User: The target is an SprT-like domain-containing protein from a Bacillota bacterium: MTKRTDLPCSEQALRDLYAALRLKYFRGPAGEPLLPPPEAVRVEWSDRATASAGLCYPQQRIIRLSTHYHARFPQDVEATLLHEMIHLIVPGHGPEFYRWMERIRALGGRVQRYARERALPKRAVWSYTCLSCRRSYAYSRRLAYGGRRHYCTHCGPVSGRLVERRLEP

The starting design is a 69-residue minibinder: MNIFEKLAAKYYDVEASEIEAFDVEFDGETYEVSYFIKSENPQFDYNVENVAEVHQDGDEYTFKMIGSS

Structure prediction before any mutation:
């Protein structure tokens, strides 16, 4: 059961898009479709996809797109779907995956190796506080050198020195 | 170190500290584990989410990679 209702389009629209992209971008030398027909693949929204924009389960023929990611970047639905469609025939992100991306791009398709951001932001673990204005900047990852190579964007590199603190859970 | 990180590490022949299992779902029969591999070996990409099914039968576990980003 999906709890998220802020979707760019219906699941039927996703399946229709799969069908169209399959015929447009995934053809062999004789023009034959290379991917399974739409009725043999599940293309669906997922609330559980909190890290990635999309996931492919090649043996089960399931493609899931993150509701979280696409609520923020609805313009990326096609790019995510094309990425996952490659995984129906190419495991991993080696040279064959990149050849498929280049092939799709040459035909005018928009496909990307990396999503813009994580689907849901990680919880902040580290705080960096400006010594001058006391603004705080929170990150899920620790900055190198205790943040000494960074500065408060408000105060600048001379006055904006930062002090690192680990946030309590 | 949780059991799922140890199982994934064995599957990939890496250290358990190099696996980051961040989500586990149990449907009453099978675990579905979401994880990253943060090894310095260039064949692994920390940005790739992996999904595996884990089934326990007594003291025996099966680990099956089923999906990825």
């Amino acid at each position: 059961m999906t709890k998220r209702t802020d979707l760019p389009c219906s699941e039927q629209a996703l399946r229709d898009l799969y069908a169209a992209l399959r015929l447009k971008y995934f053809r062999g030398p004789a023009g034959e479709p290379l991917l399974p027909p739409p009725e043999a693949v599940r293309v669906e929204w997922s609330d559980r996809a909190t890290a990635s924009a999309g996931l492919c389960y090649p043996q089960q023929r399931i493609i899931r797109l993150s509701t979280h990611y696409h609520a923020r970047f609805p313009q990326d639905v096609e790019a995510t779907l094309l990425h996952e469609m490659i995984h129906l025939i190419v495991p991993g992100h080696g040279p064959e995956f990149y050849r498929w991306m280049e092939r799709i791009r040459a035909l005018g398709g928009r496909v990307q190796r990396y999503a813009r951001e994580r689907a849901l932001p990680k919880r902040a673990v580290w705080s960096y506080t400006c010594l001058s204005c006391r603004r705080s900047y929170a990150y899920s990852r620790r900055l190198a050198y205790g943040g000494r190579r960074h500065y408060c964007t408000h105060c600048g590199p001379v006055s904006g020195r930062l002090v690192e603190r680990r946030l309590e859970p | 170190m949780n059991i799922f990180e140890k199982l994934a590490a064995k599957y990939y022949d890496v250290e358990a500290s190099e696996i980051e299992a961040f989500d586990v779902e149990f449907d009453g029969e099978t675990y579905e584990v979401s994880y990253f591999i943060k090894s310095e070996n260039p064949q692994f990409d920390y940005n790739v989410e992996n999904v595996a099914e884990v089934h326990q039968d007594g003291d025996e576990y099966t680990f099956k990679m089923i999906g990825s980003s």

Where does it sit?

Model: Binder S68 pairs backbones with target C56, while binder V51 and I66 rest against target Y57. Binder E49 hydrogen-bonds to target S52, and several acidic side chains meet target R48, R113 and K122. All structures and binding changes here are computed predictions, not measurements.

User: Does V24I+G67R raise, lower or preserve binding?

Model: It sharply lowers predicted binding. Binder V24 grazes target R48, and binder G67 lies beside target C56, Y57 and P58. Arginine might crowd that strand, but the mutant cannot be placed reliably, leaving the cause uncertain.

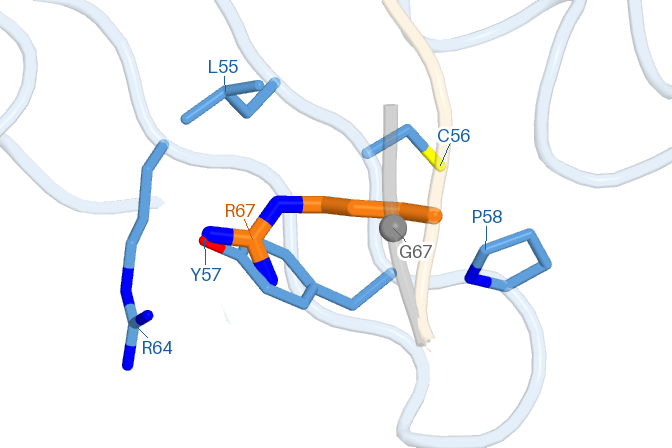
G67R near target C56, Y57 and P58, with the old residue gray, the new orange and the target's blue. Throughout, dashed lines are the polar contacts of just the one model drawn; the text counts only contacts that most of the models share.

User: Does F36R+S68L+S69Q leave binding intact?

Model: No, it impairs modelled binding. The binder sits differently, with L68 and Q69 keeping their backbone bonds and adding contacts. However, position 36 trades packing against target A51 for a positive charge near target R113, a repulsion that may outweigh those gains.

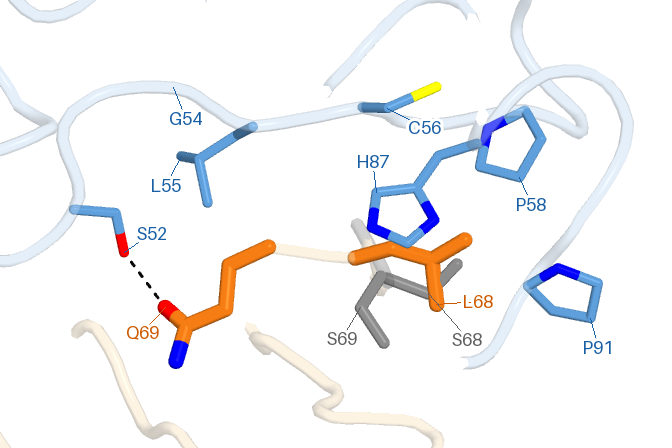
S68L and S69Q with target S52, C56, P58 and H87.

User: Is D23L+E25D+V51L deleterious?

Model: No, it is predicted to be neutral, so the start remains the incumbent. Binder L23 loses the salt bridge to target R48, binder D25 keeps one, and binder L51 still covers target L55 and Y57. The pose shifts, and gains and losses elsewhere apparently balance.

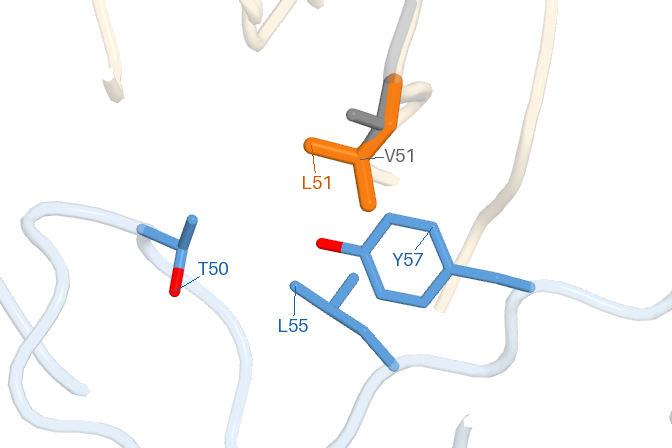
V51L with target T50, L55 and Y57.

User: How does E32R+D45M+V48T affect the favourability of binding?

Model: It goes down in the prediction. Binder E32 and D45 lose their salt bridges to target R48 and R113, and the new arginine approaches target R64. Binder T48 gains a hydrogen bond to target R113, probably too little to offset the poorer charge match.

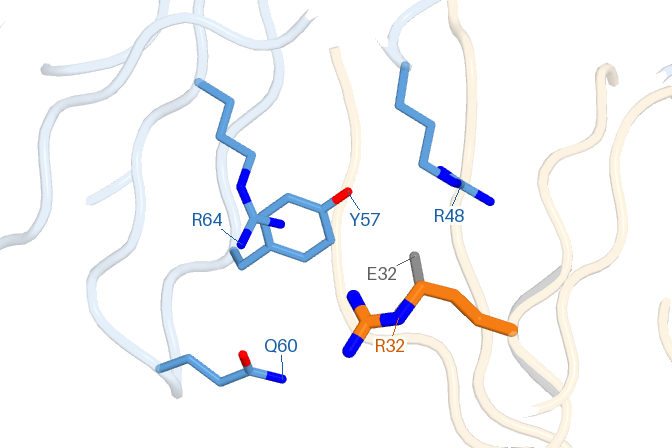
E32R with target R48, Y57 and R64.

User: What happens to affinity with E25M?

Model: Predicted affinity rises, making this mutant the incumbent. Methionine gives up the salt bridge to target R48 but still lies against it. Arginine's hydrocarbon stem may favour a flexible nonpolar neighbour, which costs less to strip of water than glutamate.

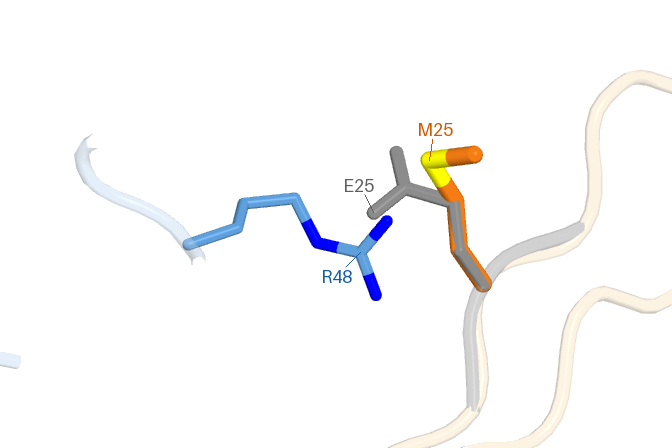
E25M beside target R48.

User: Does A21V+E60D raise, lower or preserve binding?

Model: It preserves predicted binding and is not kept. The pose shifts, with binder position 21 brushing target Y139 instead of R141. Position 60 has no lasting contact either way.

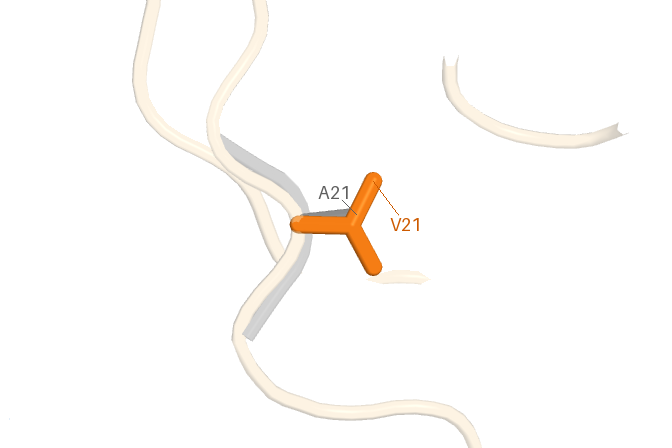
A21V, with no target residue close enough to draw.

User: Does M25Q+E32K leave binding intact?

Model: No, computed binding weakens. Binder Q25 replaces packing against target R48 with a hydrogen bond, while K32 forfeits the salt bridge to that arginine. Charge reversal is a plausible cause, as with E32R, though neither is tested alone.

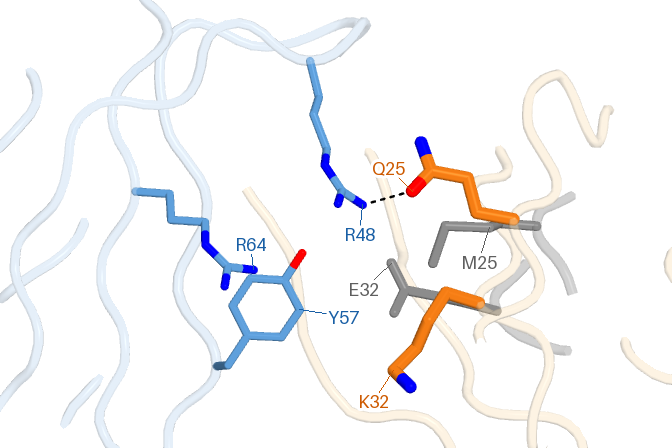
M25Q and E32K with target R48, Y57 and R64.

User: Is M25V+E32Q+S69M deleterious?

Model: Yes, severely so in the prediction, which finds no dependable pose. In the incumbent, M25 and E32 engage target R48, and binder S69 bonds through its backbone to target H87 and H93. Disturbing either patch could be responsible.

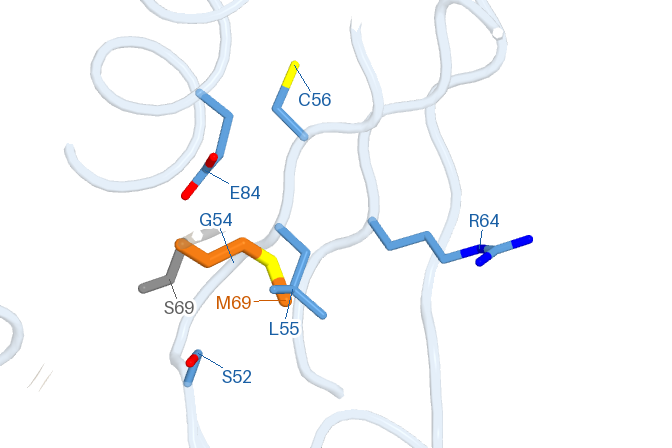
S69M overlaid near target S52, C56 and E84.

User: How does Q43K affect the favourability of binding?

Model: It is essentially unaffected in the model, and the incumbent stays. Neither side chain makes a persistent target contact from this loop position.

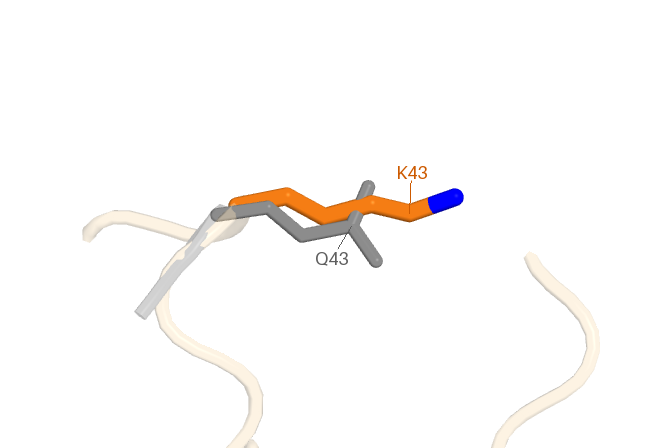
Q43K, with no target residue close enough to draw.

User: What happens to affinity with I19W+E49T?

Model: Expected affinity falls steeply. Binder position 19 loses its backbone hydrogen bond to target R141. The shorter T49 still bonds to target S52 and touches L55, but loses glutamate's bond to the S52 backbone. The binder also shifts, separating its D45 from target R113. Either mutation could drive this.

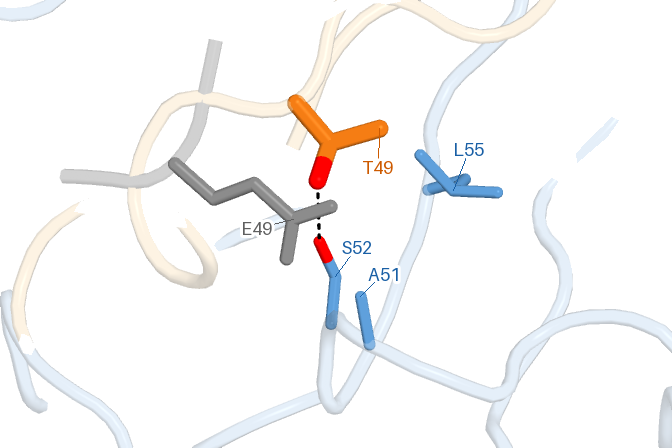
E49T with target A51, S52 and L55.

User: Does E20Y+V51F raise, lower or preserve binding?

Model: It greatly lowers predicted binding. Binder E20 and V51, both on strands, rest against target R141 and Y57 respectively. Aromatic rings may be too bulky there, but without a trustworthy mutant pose that is conjecture.

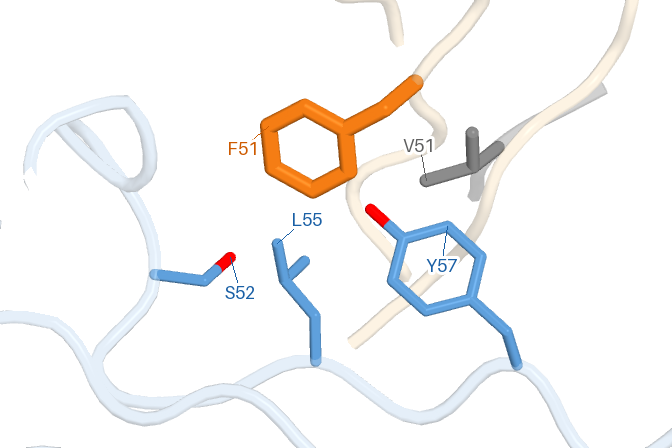
V51F with target S52, L55 and Y57.

User: Does N2V+E5D+S69L leave binding intact?

Model: No, modelled binding suffers badly, and the placement is uncertain. Binder N2 has no regular partner, but E5, on the helix, forms a salt bridge with target R141 that the shorter aspartate might miss. Leucine could also disturb binder position 69's backbone bonds to target H87 and H93.

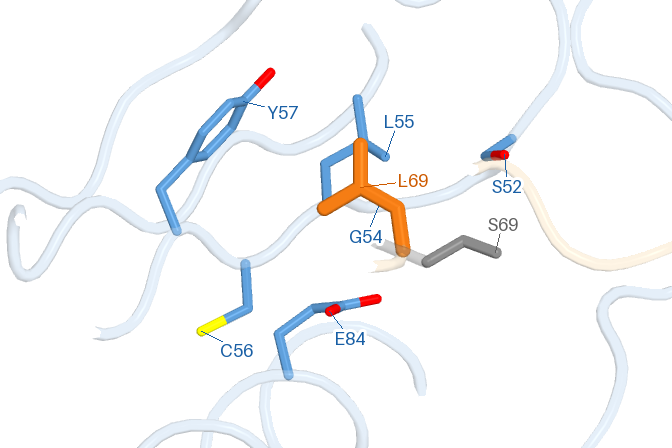
S69L overlaid near target S52, C56 and E84.

User: Is A21V+K38L+M65K deleterious?

Model: No, it is predicted to be advantageous and becomes the incumbent. Where binder K38 has no stable contact, leucine nestles against target Y139 and L143 and makes a backbone hydrogen bond to H150. Binder E20 also gains contacts with target Y139 and S140, while V21 and K65 engage nothing consistently. Covering that hydrophobic patch is the likeliest explanation, although K38L is not isolated.

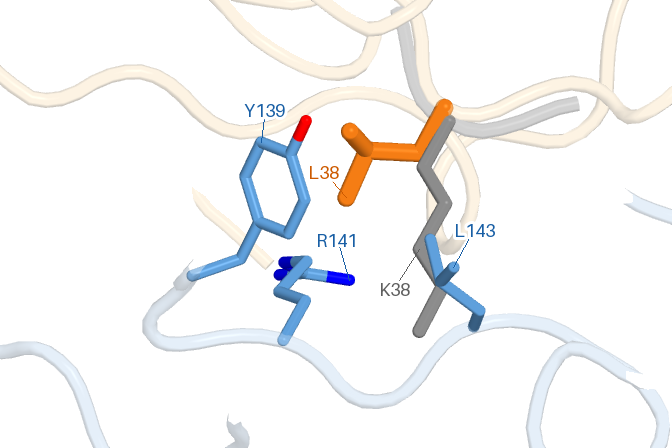
K38L with target Y139, R141 and L143.

User: How does S17D+N47Y+E49Y affect the favourability of binding?

Model: It drops sharply in the prediction. Binder position 17 loses its backbone bond to target R141, and position 47 leaves target Y137 and T153 for Y114. Binder Y49 retains contact with target S52 and L55, but binder S39 and E40 let go of target H150. The larger rings may unsettle the binder's loop.

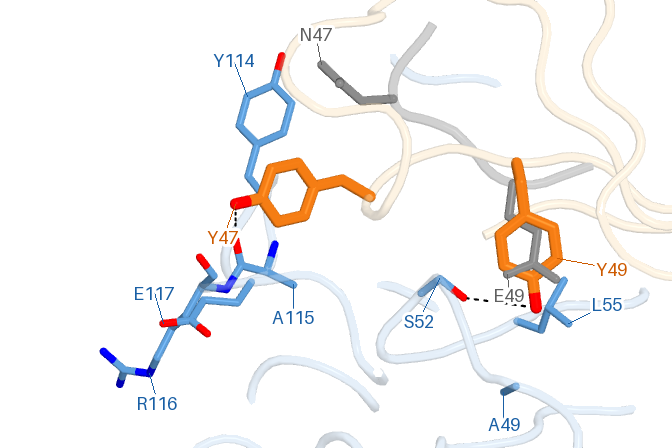
N47Y and E49Y with target S52, L55 and Y114.

User: What happens to affinity with A16Y+Q43K?

Model: Predicted affinity rises, and both mutations are kept. Binder A16 only skims target R141, whereas tyrosine lies against it and hydrogen-bonds through backbone and side chain, a pairing suited to arginine's flat, charged head. Binder K43 still lacks a partner and is neutral alone, so A16Y probably supplies the gain.

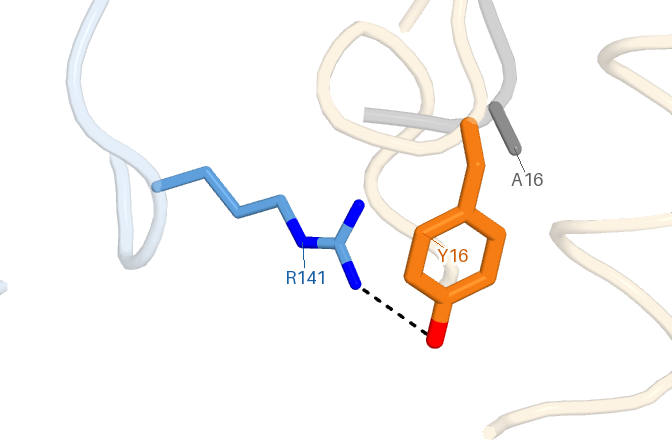
A16Y beside target R141.

User: Does E40K+P42E+K64P raise, lower or preserve binding?

Model: It lowers computed binding drastically, leaving no credible pose. Binder E40 touches target H150 and forms a salt bridge with R149, which lysine could repel. Binder P42 only brushes target Y151 but may shape its own loop. Binder K64 has no lasting contact, yet proline could disrupt its strand.

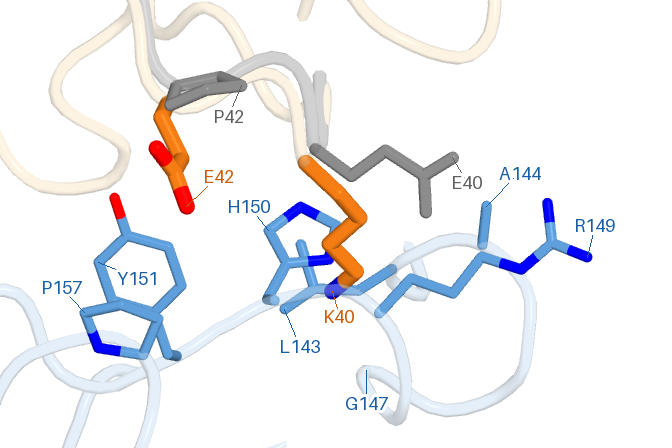
E40K and P42E overlaid near target R149, H150 and Y151.

User: Which design is best overall?

Model: The one carrying A16Y+A21V+E25M+K38L+Q43K+M65K, with a confidently modelled interface and far better predicted binding than the start: MNIFEKLAAKYYDVEYSEIEVFDVMFDGETYEVSYFILSENPKFDYNVENVAEVHQDGDEYTFKKIGSS

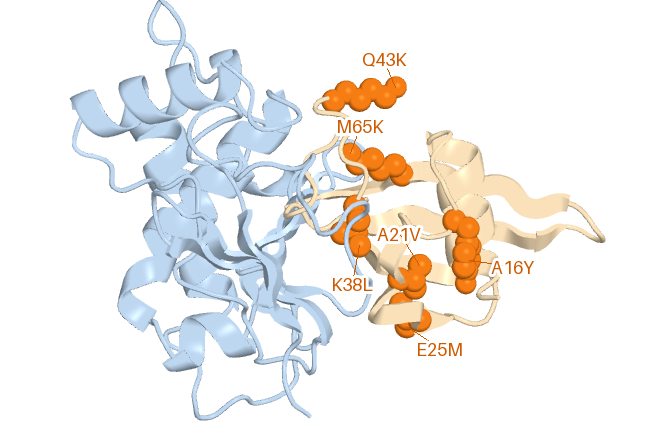
The final complex, target pale blue and binder pale orange, with side chains changed from the start as orange spheres.

User: What does this target want from a binder?

Model: The predictions favour side chains that lie against the target's arginines: methionine at binder position 25 for R48 and, probably, tyrosine at 16 for R141. They also appear to favour hydrophobic cover for target Y139 and L143, supplied by binder L38 and Y46.

The preferred design keeps acids at 5, 23, 32, 40 and 45, facing target R141, R48, R64, R149 and R113 respectively. Binder N47 and E49 offer hydrogen bonds to target T153 and S52, aliphatic V51 and I66 cover target Y57, and the backbones of binder I19, S68 and S69 meet target R141, C56 and H87.

The predictions argue against positive charge at binder positions 32, 36 and 40, bulkier residues at 67 and 69, new aromatics at 19, 20, 47, 49 and 51, and proline at 64. Those warnings all come from combined mutations, so each is provisional.